The target was N6-L-threonylcarbamoyladenine synthase from Rhodobacterales.

Target sequence: MSDRPAATRPLILAFDTSAAHCAAAVVSGGRILGQRDEAMARGQAERLIPLLEELLAETGHAWGDLDGLAVVTGPGNFTGLRLAVAAARGLSLGLGVPAVGVTVFEALADGSDGDLTVTLHDKRGTLRQRFRDGAPVAEPEAGPAEDAPASGERADLAVVARIALRRLDAAQPPSPLYLRPADATPSSETVPLLDEA

Starting antibody Fv, with the heavy (H:) and light (L:) chains each numbered sequentially: VH: QVQLVQSGAEVKKPGASVKVSCKASGYTFTKYYIHWVRQAPGQGLEWMGYIDPKRDKTNYHQNFKDRVTMTRDTSISTAYMELSRLRSDDTAVYYCARAYPLVMGSSAFDPWGQGTTVTVSS VL: DIVMSQSPSSLSASVGDRVTITCKSSQSLFYLAFSLNLLAWYQQKPGKSPKLLIYWASYRASGVPDRFSGSGSGTDFTLTISSLQPEDFATYYCQQYYSGSTFGQGTKLEIK

Predicted structure:
Amino acid sequence: MSDRPAATRPLILAFDTSAAHCAAAVVSGGRILGQRDEAMARGQAERLIPLLEELLAETGHAWGDLDGLAVVTGPGNFTGLRLAVAAARGLSLGLGVPAVGVTVFEALADGSDGDLTVTLHDKRGTLRQRFRDGAPVAEPEAGPAEDAPASGERADLAVVARIALRRLDAAQPPSPLYLRPADATPSSETVPLLDEA
Amino acid sequence: QVQLVQSGAEVKKPGASVKVSCKASGYTFTKYYIHWVRQAPGQGLEWMGYIDPKRDKTNYHQNFKDRVTMTRDTSISTAYMELSRLRSDDTAVYYCARAYPLVMGSSAFDPWGQGTTVTVSS
Amino acid sequence: DIVMSQSPSSLSASVGDRVTITCKSSQSLFYLAFSLNLLAWYQQKPGKSPKLLIYWASYRASGVPDRFSGSGSGTDFTLTISSLQPEDFATYYCQQYYSGSTFGQGTKLEIK
């Protein structure tokens, strides 16, 4: 729906706990107002929401000013993905704003021309997705372990927010991207998703 | 500055109704819930319920749901609480307070209105 | 309703003292999706509306002096004033906002 005031730029809060960090950005109409990236091995669950509030305050905003949420849905660390997605769903419900999931593949392919295969490497092999002119032309897939050096690529949260902004009106609740059966297996550290009841 | 300004003191007889207003300023009225809390003389705080002004949805505490109506007028950024069939033990200061919906950060009540004294006596 | 029990009901102290007020809820206030406790503390002076001090059990609201701190998790929570000042003599309330809202019965802090 396009019933937002024409003079007001949408305010998007983007965040990512899919790797060993808590990262967030506040973005207005495509422009970064502020961002954080806090490296951490443990404690993401307790740190995420307070970090988001601190960042909003630093940019002169409050939770009620948000028009949407953007969350990185993977691929990445299983426990971290569920944490971020659960927070995005809970915030979306509580604030009454849409939440948009954006994959690392989509963030890396955004704005590209022509054919592109985004390939991520981890210790279990490769993860890849094919794109044409920045749009996916195949589903993401896992591949063999014998490829190039491990990727260090993380999604740029300004790009994540830009993608989310384009999708706000058609947003569906975000879900973690799991590409291997072991990725979908819950652990004792798993954060339940709010609407799995 | 963010402000909630309430209507003035009321004196009512048992059986009557009272309607208290709460005018918001300094923020976007429809983005935050308004809660109502009362405090009898010398007593603690008693939560009565809330309204979501964007969706016009209410949630009343069980003790009040048969007698309370919470409404709002978004064109003037004002919430209302009406309590009917008043009894002498309804004598209290009635507060409105702002909160984020289901929320996070300052999801507790901030700010509060100045309070409206309602006295119910013969 | 989630019942909130405060202790003590009243307390006398001197300027400069460390003061501790406790609050116990009848069920956990830990909201798993956010890993936060949905518990707040308020200060109320006679004739005035309550003022928010602490939210999420341990986070100070804007403009609240750092001598006020909150701690605890689950069902047991504490408000601490590390060095009592003359303006701190008031009644203090805890509040749960996990399910609807309920307040503790209050703790009146008086000057000795």

All structures and effects on binding were computed from models of the interface, and none was measured.

## Step 1: L:L36I

Predicted affinity following L:L36I, in CDR-L1, turned out far lower than that of the starting design, which remained the parent. The leucine had rested against target I49 and P50 (target residues carry no prefix), whereas the variant could not be placed reliably. Isoleucine is equally large but branches nearer the backbone, so this helical surface probably required a particular shape as well as hydrophobicity.

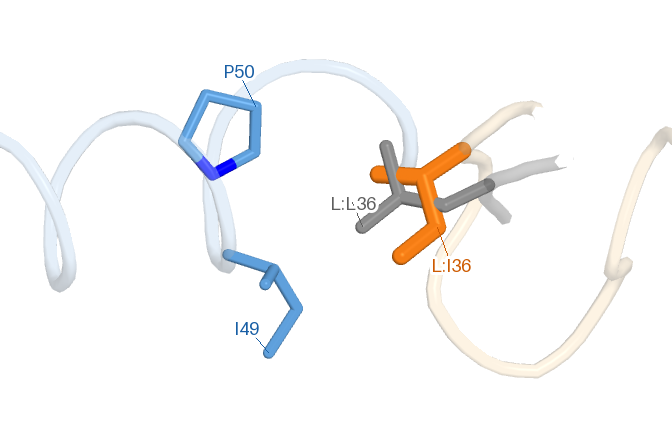
L:L36I beside I49 and P50, with the old side chain in gray, the new one in orange and target residues in blue. Only one of the repeated predictions is pictured each time, with dashes for its possible hydrogen bonds; the text follows the consensus of the predictions, so the two can differ.

## Step 2: H:M104L

After H:M104L, in CDR-H3, the modelled affinity was lower, and the parent was kept. The methionine had made no consistent contact with the target, yet the leucine variant lacked a dependable binding mode. The contacts did not explain this result.

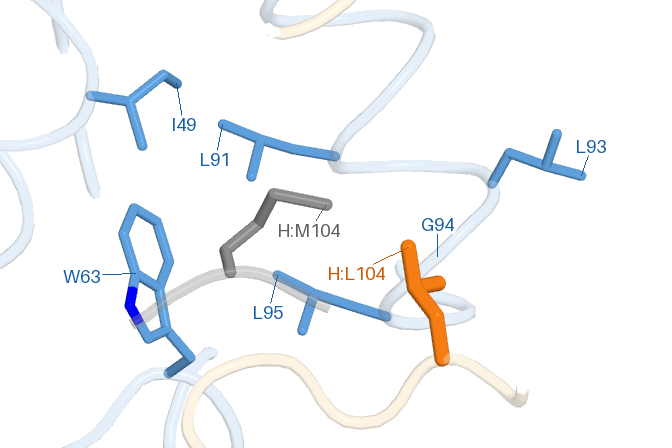
H:M104L overlaid on the parent's pose, near target residues including W63, L91, L93 and L95.

## Step 3: H:R55Y and L:F34Y

In the predictions, H:R55Y in CDR-H2 together with L:F34Y in CDR-L1 appeared to compromise binding severely, and neither was retained. H:R55 had only grazed G96, while L:F34 had nestled among I49, A87, G90 and L91. The variant's placement was uncertain. A hydroxyl added to that nonpolar patch could be costly to bury, although the heavy-chain substitution may also have contributed.

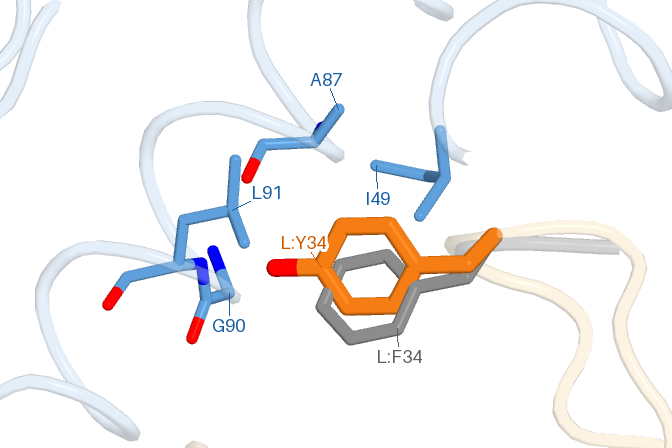
L:F34Y overlaid on the parent's pose, with target I49, A87, G90 and L91.

## Step 4: L:S35Y

Computed affinity following L:S35Y, in CDR-L1, turned out far higher, and this variant became the parent. Serine had touched only A45, whereas tyrosine lay against both A45 and E46. The aromatic ring plausibly covered a stretch of target helix that the short serine could not reach.

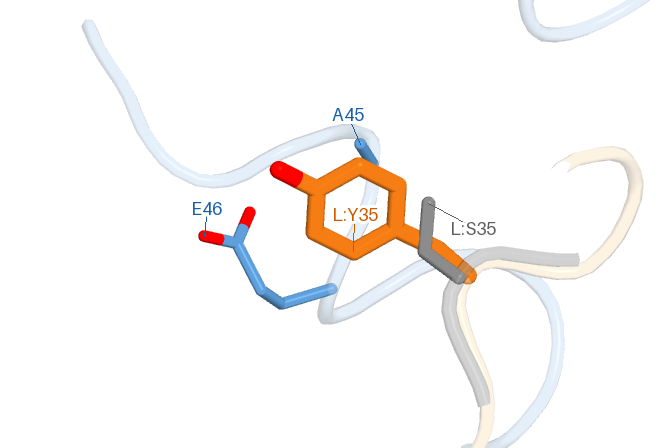
L:S35Y beside target A45 and E46.

## Step 5: H:Y100T and L:Y59F

After H:Y100T in CDR-H3 and L:Y59F in CDR-L2, the predicted affinity was higher, and both were carried forward. In the parent, H:Y100 had hydrogen-bonded to E53 and contacted W63; threonine gave up the bond but stayed against W63. L:F59 met P50 as the tyrosine had. Both substitutions thus removed a phenolic hydroxyl while preserving nonpolar contact. Less crowding or less buried polarity may have helped, but neither substitution was tested alone.

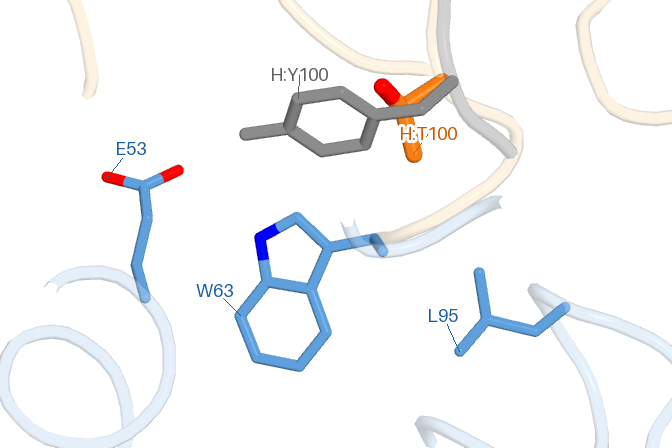
H:Y100T with target E53, W63 and L95.

## Step 6: H:R55S and H:P101L

As modelled, H:R55S in CDR-H2 with H:P101L in CDR-H3 appeared to weaken binding greatly, so the parent stood. H:R55 had lightly touched G96, and the backbone of H:P101 had hydrogen-bonded to that of L95. No well-defined complex emerged for the variant. Proline restricts backbone motion and may have held the loop in position for that bond, though its loss could not be separated from that of the arginine.

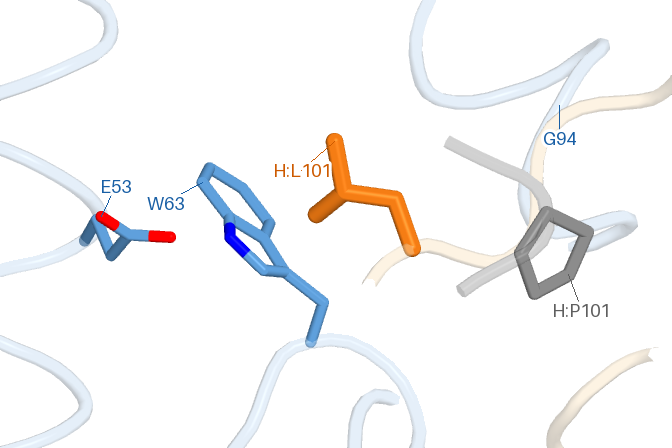
H:P101L overlaid on the parent's pose, with target E53, W63 and G94.

## Step 7: L:Y31S

Expected affinity following L:Y31S, in CDR-L1, turned out far lower, and the substitution was dropped. Tyrosine had merely brushed L194. Serine made no lasting contact, and H:L102 also came away from L95. These modest changes hardly accounted for so large a fall; the ring may instead have supported the surrounding binder loops.

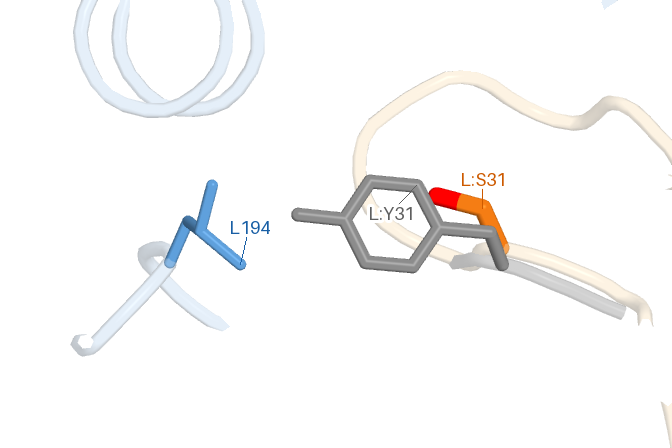
L:Y31S near target L194.

## Step 8: H:L102R

After H:L102R, in CDR-H3, the computed affinity was lower, and the parent was retained. Leucine had sat against W63 and L95, whereas arginine found no stable partner. The contact of H:Y32 with G64 and the backbone hydrogen bond between H:P101 and L95 also disappeared. A long, charged side chain was presumably ill suited to this hydrophobic surface.

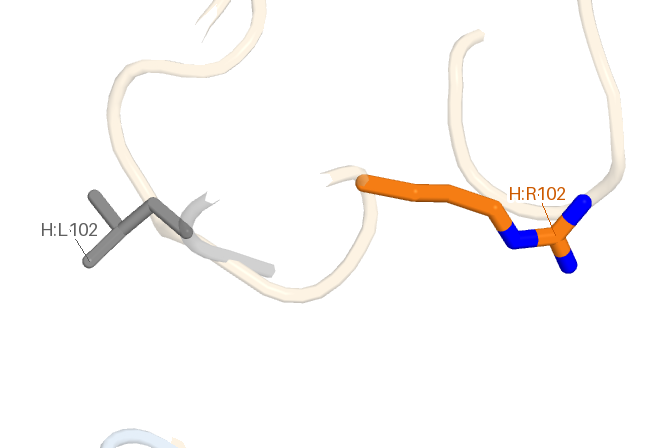
H:L102R with the parent overlaid on the variant's pose and no target residue close enough to be drawn.

## Step 9: L:F34I and L:Y35K

According to the models, the adjacent CDR-L1 substitutions L:F34I and L:Y35K appeared to compromise binding heavily, and both were discarded. L:F34 had engaged I49, G90 and L91, and L:Y35 had covered A45 and E46. Without the rings, the binder had no reliable position. Lysine might in principle pair with E46, but any such attraction apparently failed to offset the combined loss of aromatic packing.

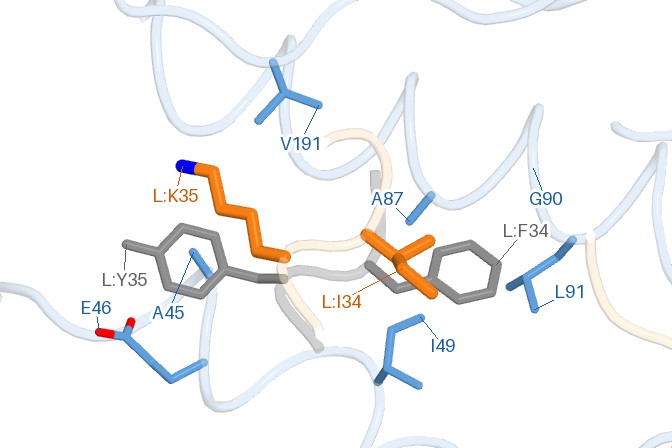
L:F34I and L:Y35K overlaid on the parent's pose, near target residues including A45, E46, I49, G90 and L91.

## Step 10: L:F34I and L:Y55H

Predicted affinity following L:F34I and the framework substitution L:Y55H turned out far lower, leaving the parent in place. L:Y55 had both leaned on E53 and hydrogen-bonded to it, while L:F34 had occupied the patch around G90. The variant's binding mode was unresolved. The shorter histidine may have failed to reach E53, but L:F34I, shared with the previous step, could also have explained the decline.

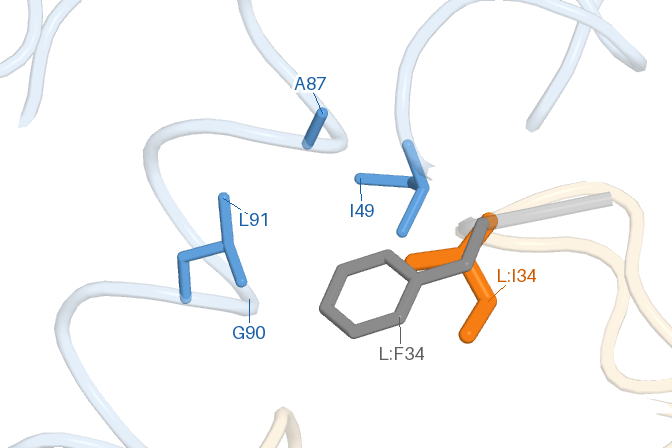
L:F34I with target I49, A87, G90 and L91.

## Step 11: L:F59P

After L:F59P, in CDR-L2, the modelled affinity was far lower, and phenylalanine was kept. Proline lost the contact with P50, and the binder shifted on the target. H:K31 gained a salt bridge to D65 and H:Y32 moved from G64 to A62, while H:P101 and H:L102 both lost their hold on L95. Since tyrosine and phenylalanine had each reached P50, this position seemed to favor a ring of their size, and proline may also have distorted the loop.

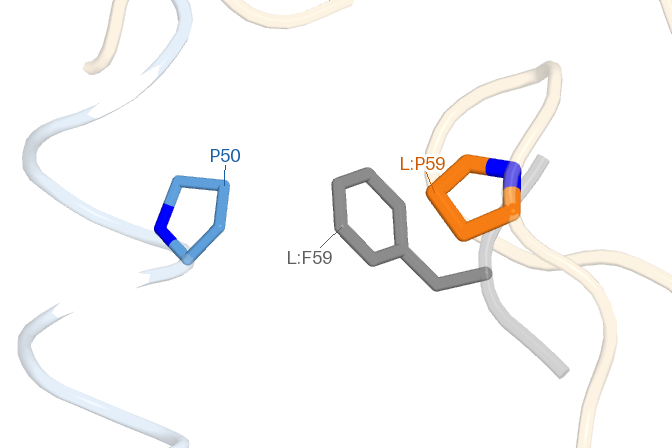
L:F59P beside target P50.

## Step 12: L:Y35I

In the calculations, L:Y35I in CDR-L1 appeared to impair binding severely and was not adopted. Tyrosine had spanned A45 and E46, whereas the isoleucine variant could not be positioned with confidence. Even serine had supported a defined complex in the starting design, so lost bulk was unlikely to be the whole reason. Branching close to the backbone may have fitted poorly where a flat ring lay comfortably.

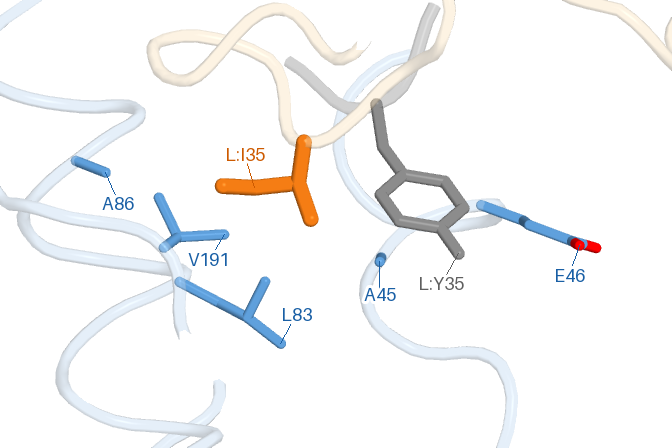
L:Y35I with target A45, E46, L83, A86 and V191.

## Step 13: L:L32I and L:F34A

Computed affinity following L:L32I and L:F34A, both in CDR-L1, turned out far lower, and the parent was unchanged. L:I32 preserved the leucine's contact with P192. By contrast, L:A34 only skimmed A45 and I49, where phenylalanine had fitted against I49, G90 and L91, and H:L102 also parted from L95. Removal of the ring was the likelier cause, although it was not tested in isolation.

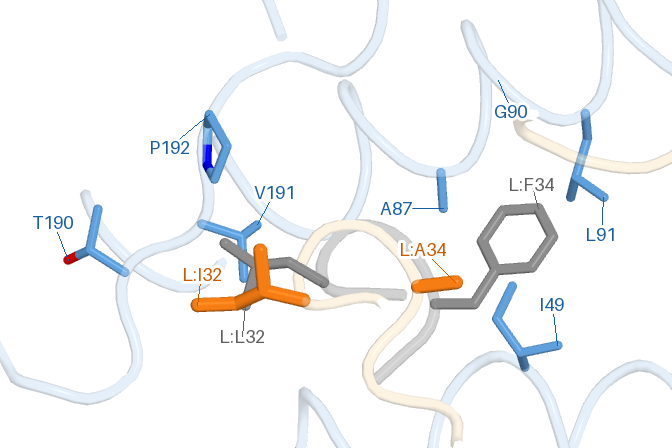
L:L32I and L:F34A near target residues including I49, G90, L91 and P192.

## Step 14: H:K31S

After H:K31S, in CDR-H1, the predicted affinity was higher, and this variant became the parent. Lysine had contacted G64 and hydrogen-bonded to the backbone of G64 and D65; serine stayed against G64 and bonded to D65. Nearby, H:K54 and H:R55 gained hydrogen bonds to the backbone of G64 and L95, respectively. H:Y32 moved from G64 to A62, and H:L102 left L95, a contact that therefore seemed dispensable. The smaller polar residue may have allowed CDR-H2 to settle closer to the target.

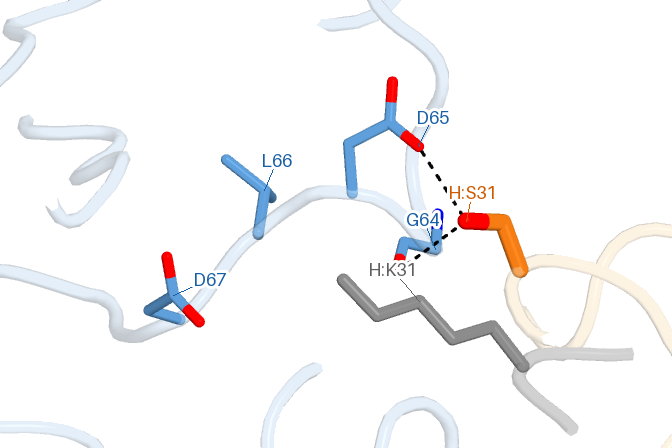
H:K31S with target G64, D65, L66 and D67.

## Step 15: L:A33V

As predicted by the models, L:A33V in CDR-L1 appeared roughly neutral for binding and was not carried forward. Alanine had made glancing contact with A86 and A87. Valine rested on L194, but H:R55 lost a hydrogen bond to the backbone of G96. The gain and loss may have offset each other, or both may have mattered little.

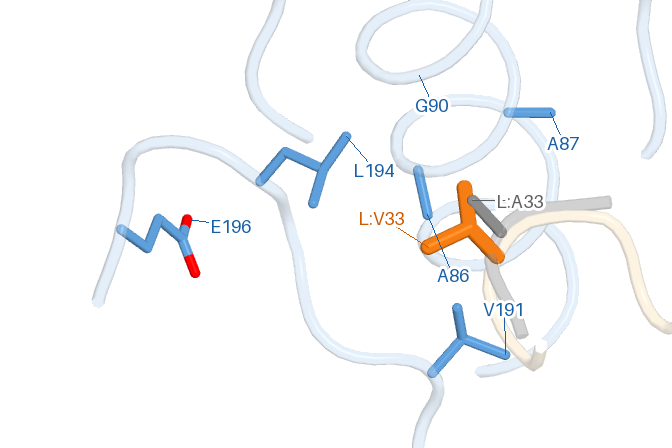
L:A33V near target residues including A86, A87 and L194.

## Step 16: L:L32F

Expected affinity following L:L32F, in CDR-L1, turned out essentially unchanged, and the parent was kept. Leucine had lain against P192, whereas phenylalanine formed no persistent contact. This interaction with the target's C-terminal tail therefore seemed to contribute little.

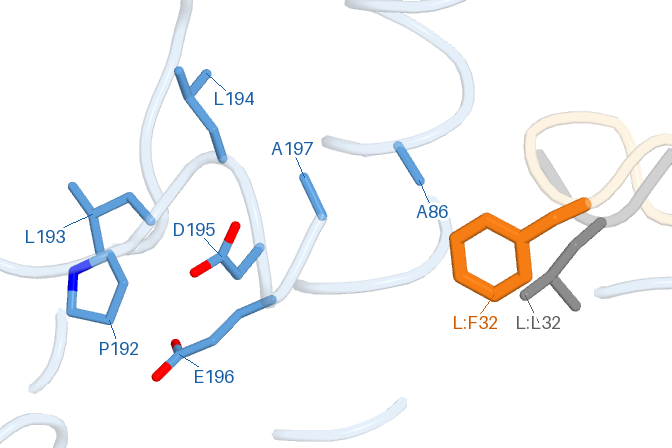
L:L32F with target A86 and residues P192 to A197.

## The best design and the target's preferences

The best design came from step 14 and carried H:K31S, H:Y100T, L:S35Y and L:Y59F. It was predicted to bind far better than the starting design, and its interface was modelled with confidence.

Final sequence: VH: QVQLVQSGAEVKKPGASVKVSCKASGYTFTSYYIHWVRQAPGQGLEWMGYIDPKRDKTNYHQNFKDRVTMTRDTSISTAYMELSRLRSDDTAVYYCARATPLVMGSSAFDPWGQGTTVTVSS VL: DIVMSQSPSSLSASVGDRVTITCKSSQSLFYLAFYLNLLAWYQQKPGKSPKLLIYWASFRASGVPDRFSGSGSGTDFTLTISSLQPEDFATYYCQQYYSGSTFGQGTKLEIK

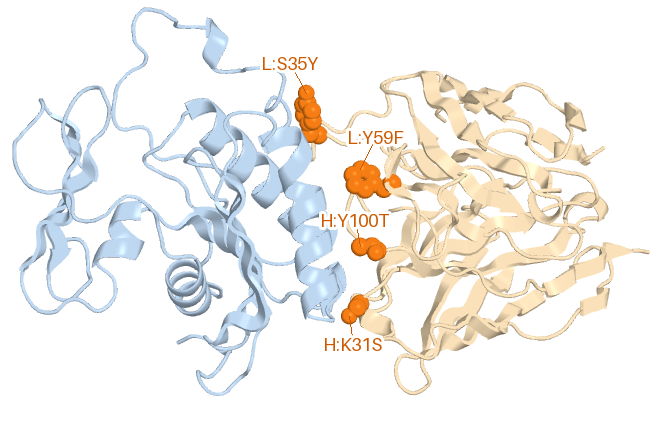
The whole final complex, with the target in pale blue, the binder in pale orange and the side chains that differ from the start as orange spheres.

On the light chain, the predictions favored a largely aromatic surface against the target's helices: L:F34 on I49, G90 and L91, L:Y35 over A45 and E46, and L:F59 on P50, with L:L36 supplying a leucine against I49. L:Y55 hydrogen-bonded to E53, and L:W56 covered I49, P50 and E53. The evidence for L:F34 and L:Y55 came only from paired substitutions, and L:W56 was never varied.

On the heavy chain, they favored a small polar residue, H:S31, beside G64 and D65, accompanied by hydrogen bonds from H:K54 and H:R55 to the target backbone. The compact H:T100 sufficed against W63, while the hydrophobic H:L102 suited W63 and L91. They also favored keeping H:M104, which met L93 in the final model, L:Y31 despite its slight contact, and possibly H:P101.

The predictions argued against isoleucine in place of L:Y35 or L:L36, proline in place of L:F59, arginine in place of H:L102, and every combination that replaced L:F34. Larger hydrophobic residues at L:L32 and L:A33, near the target's tail, were tolerated but brought no predicted gain.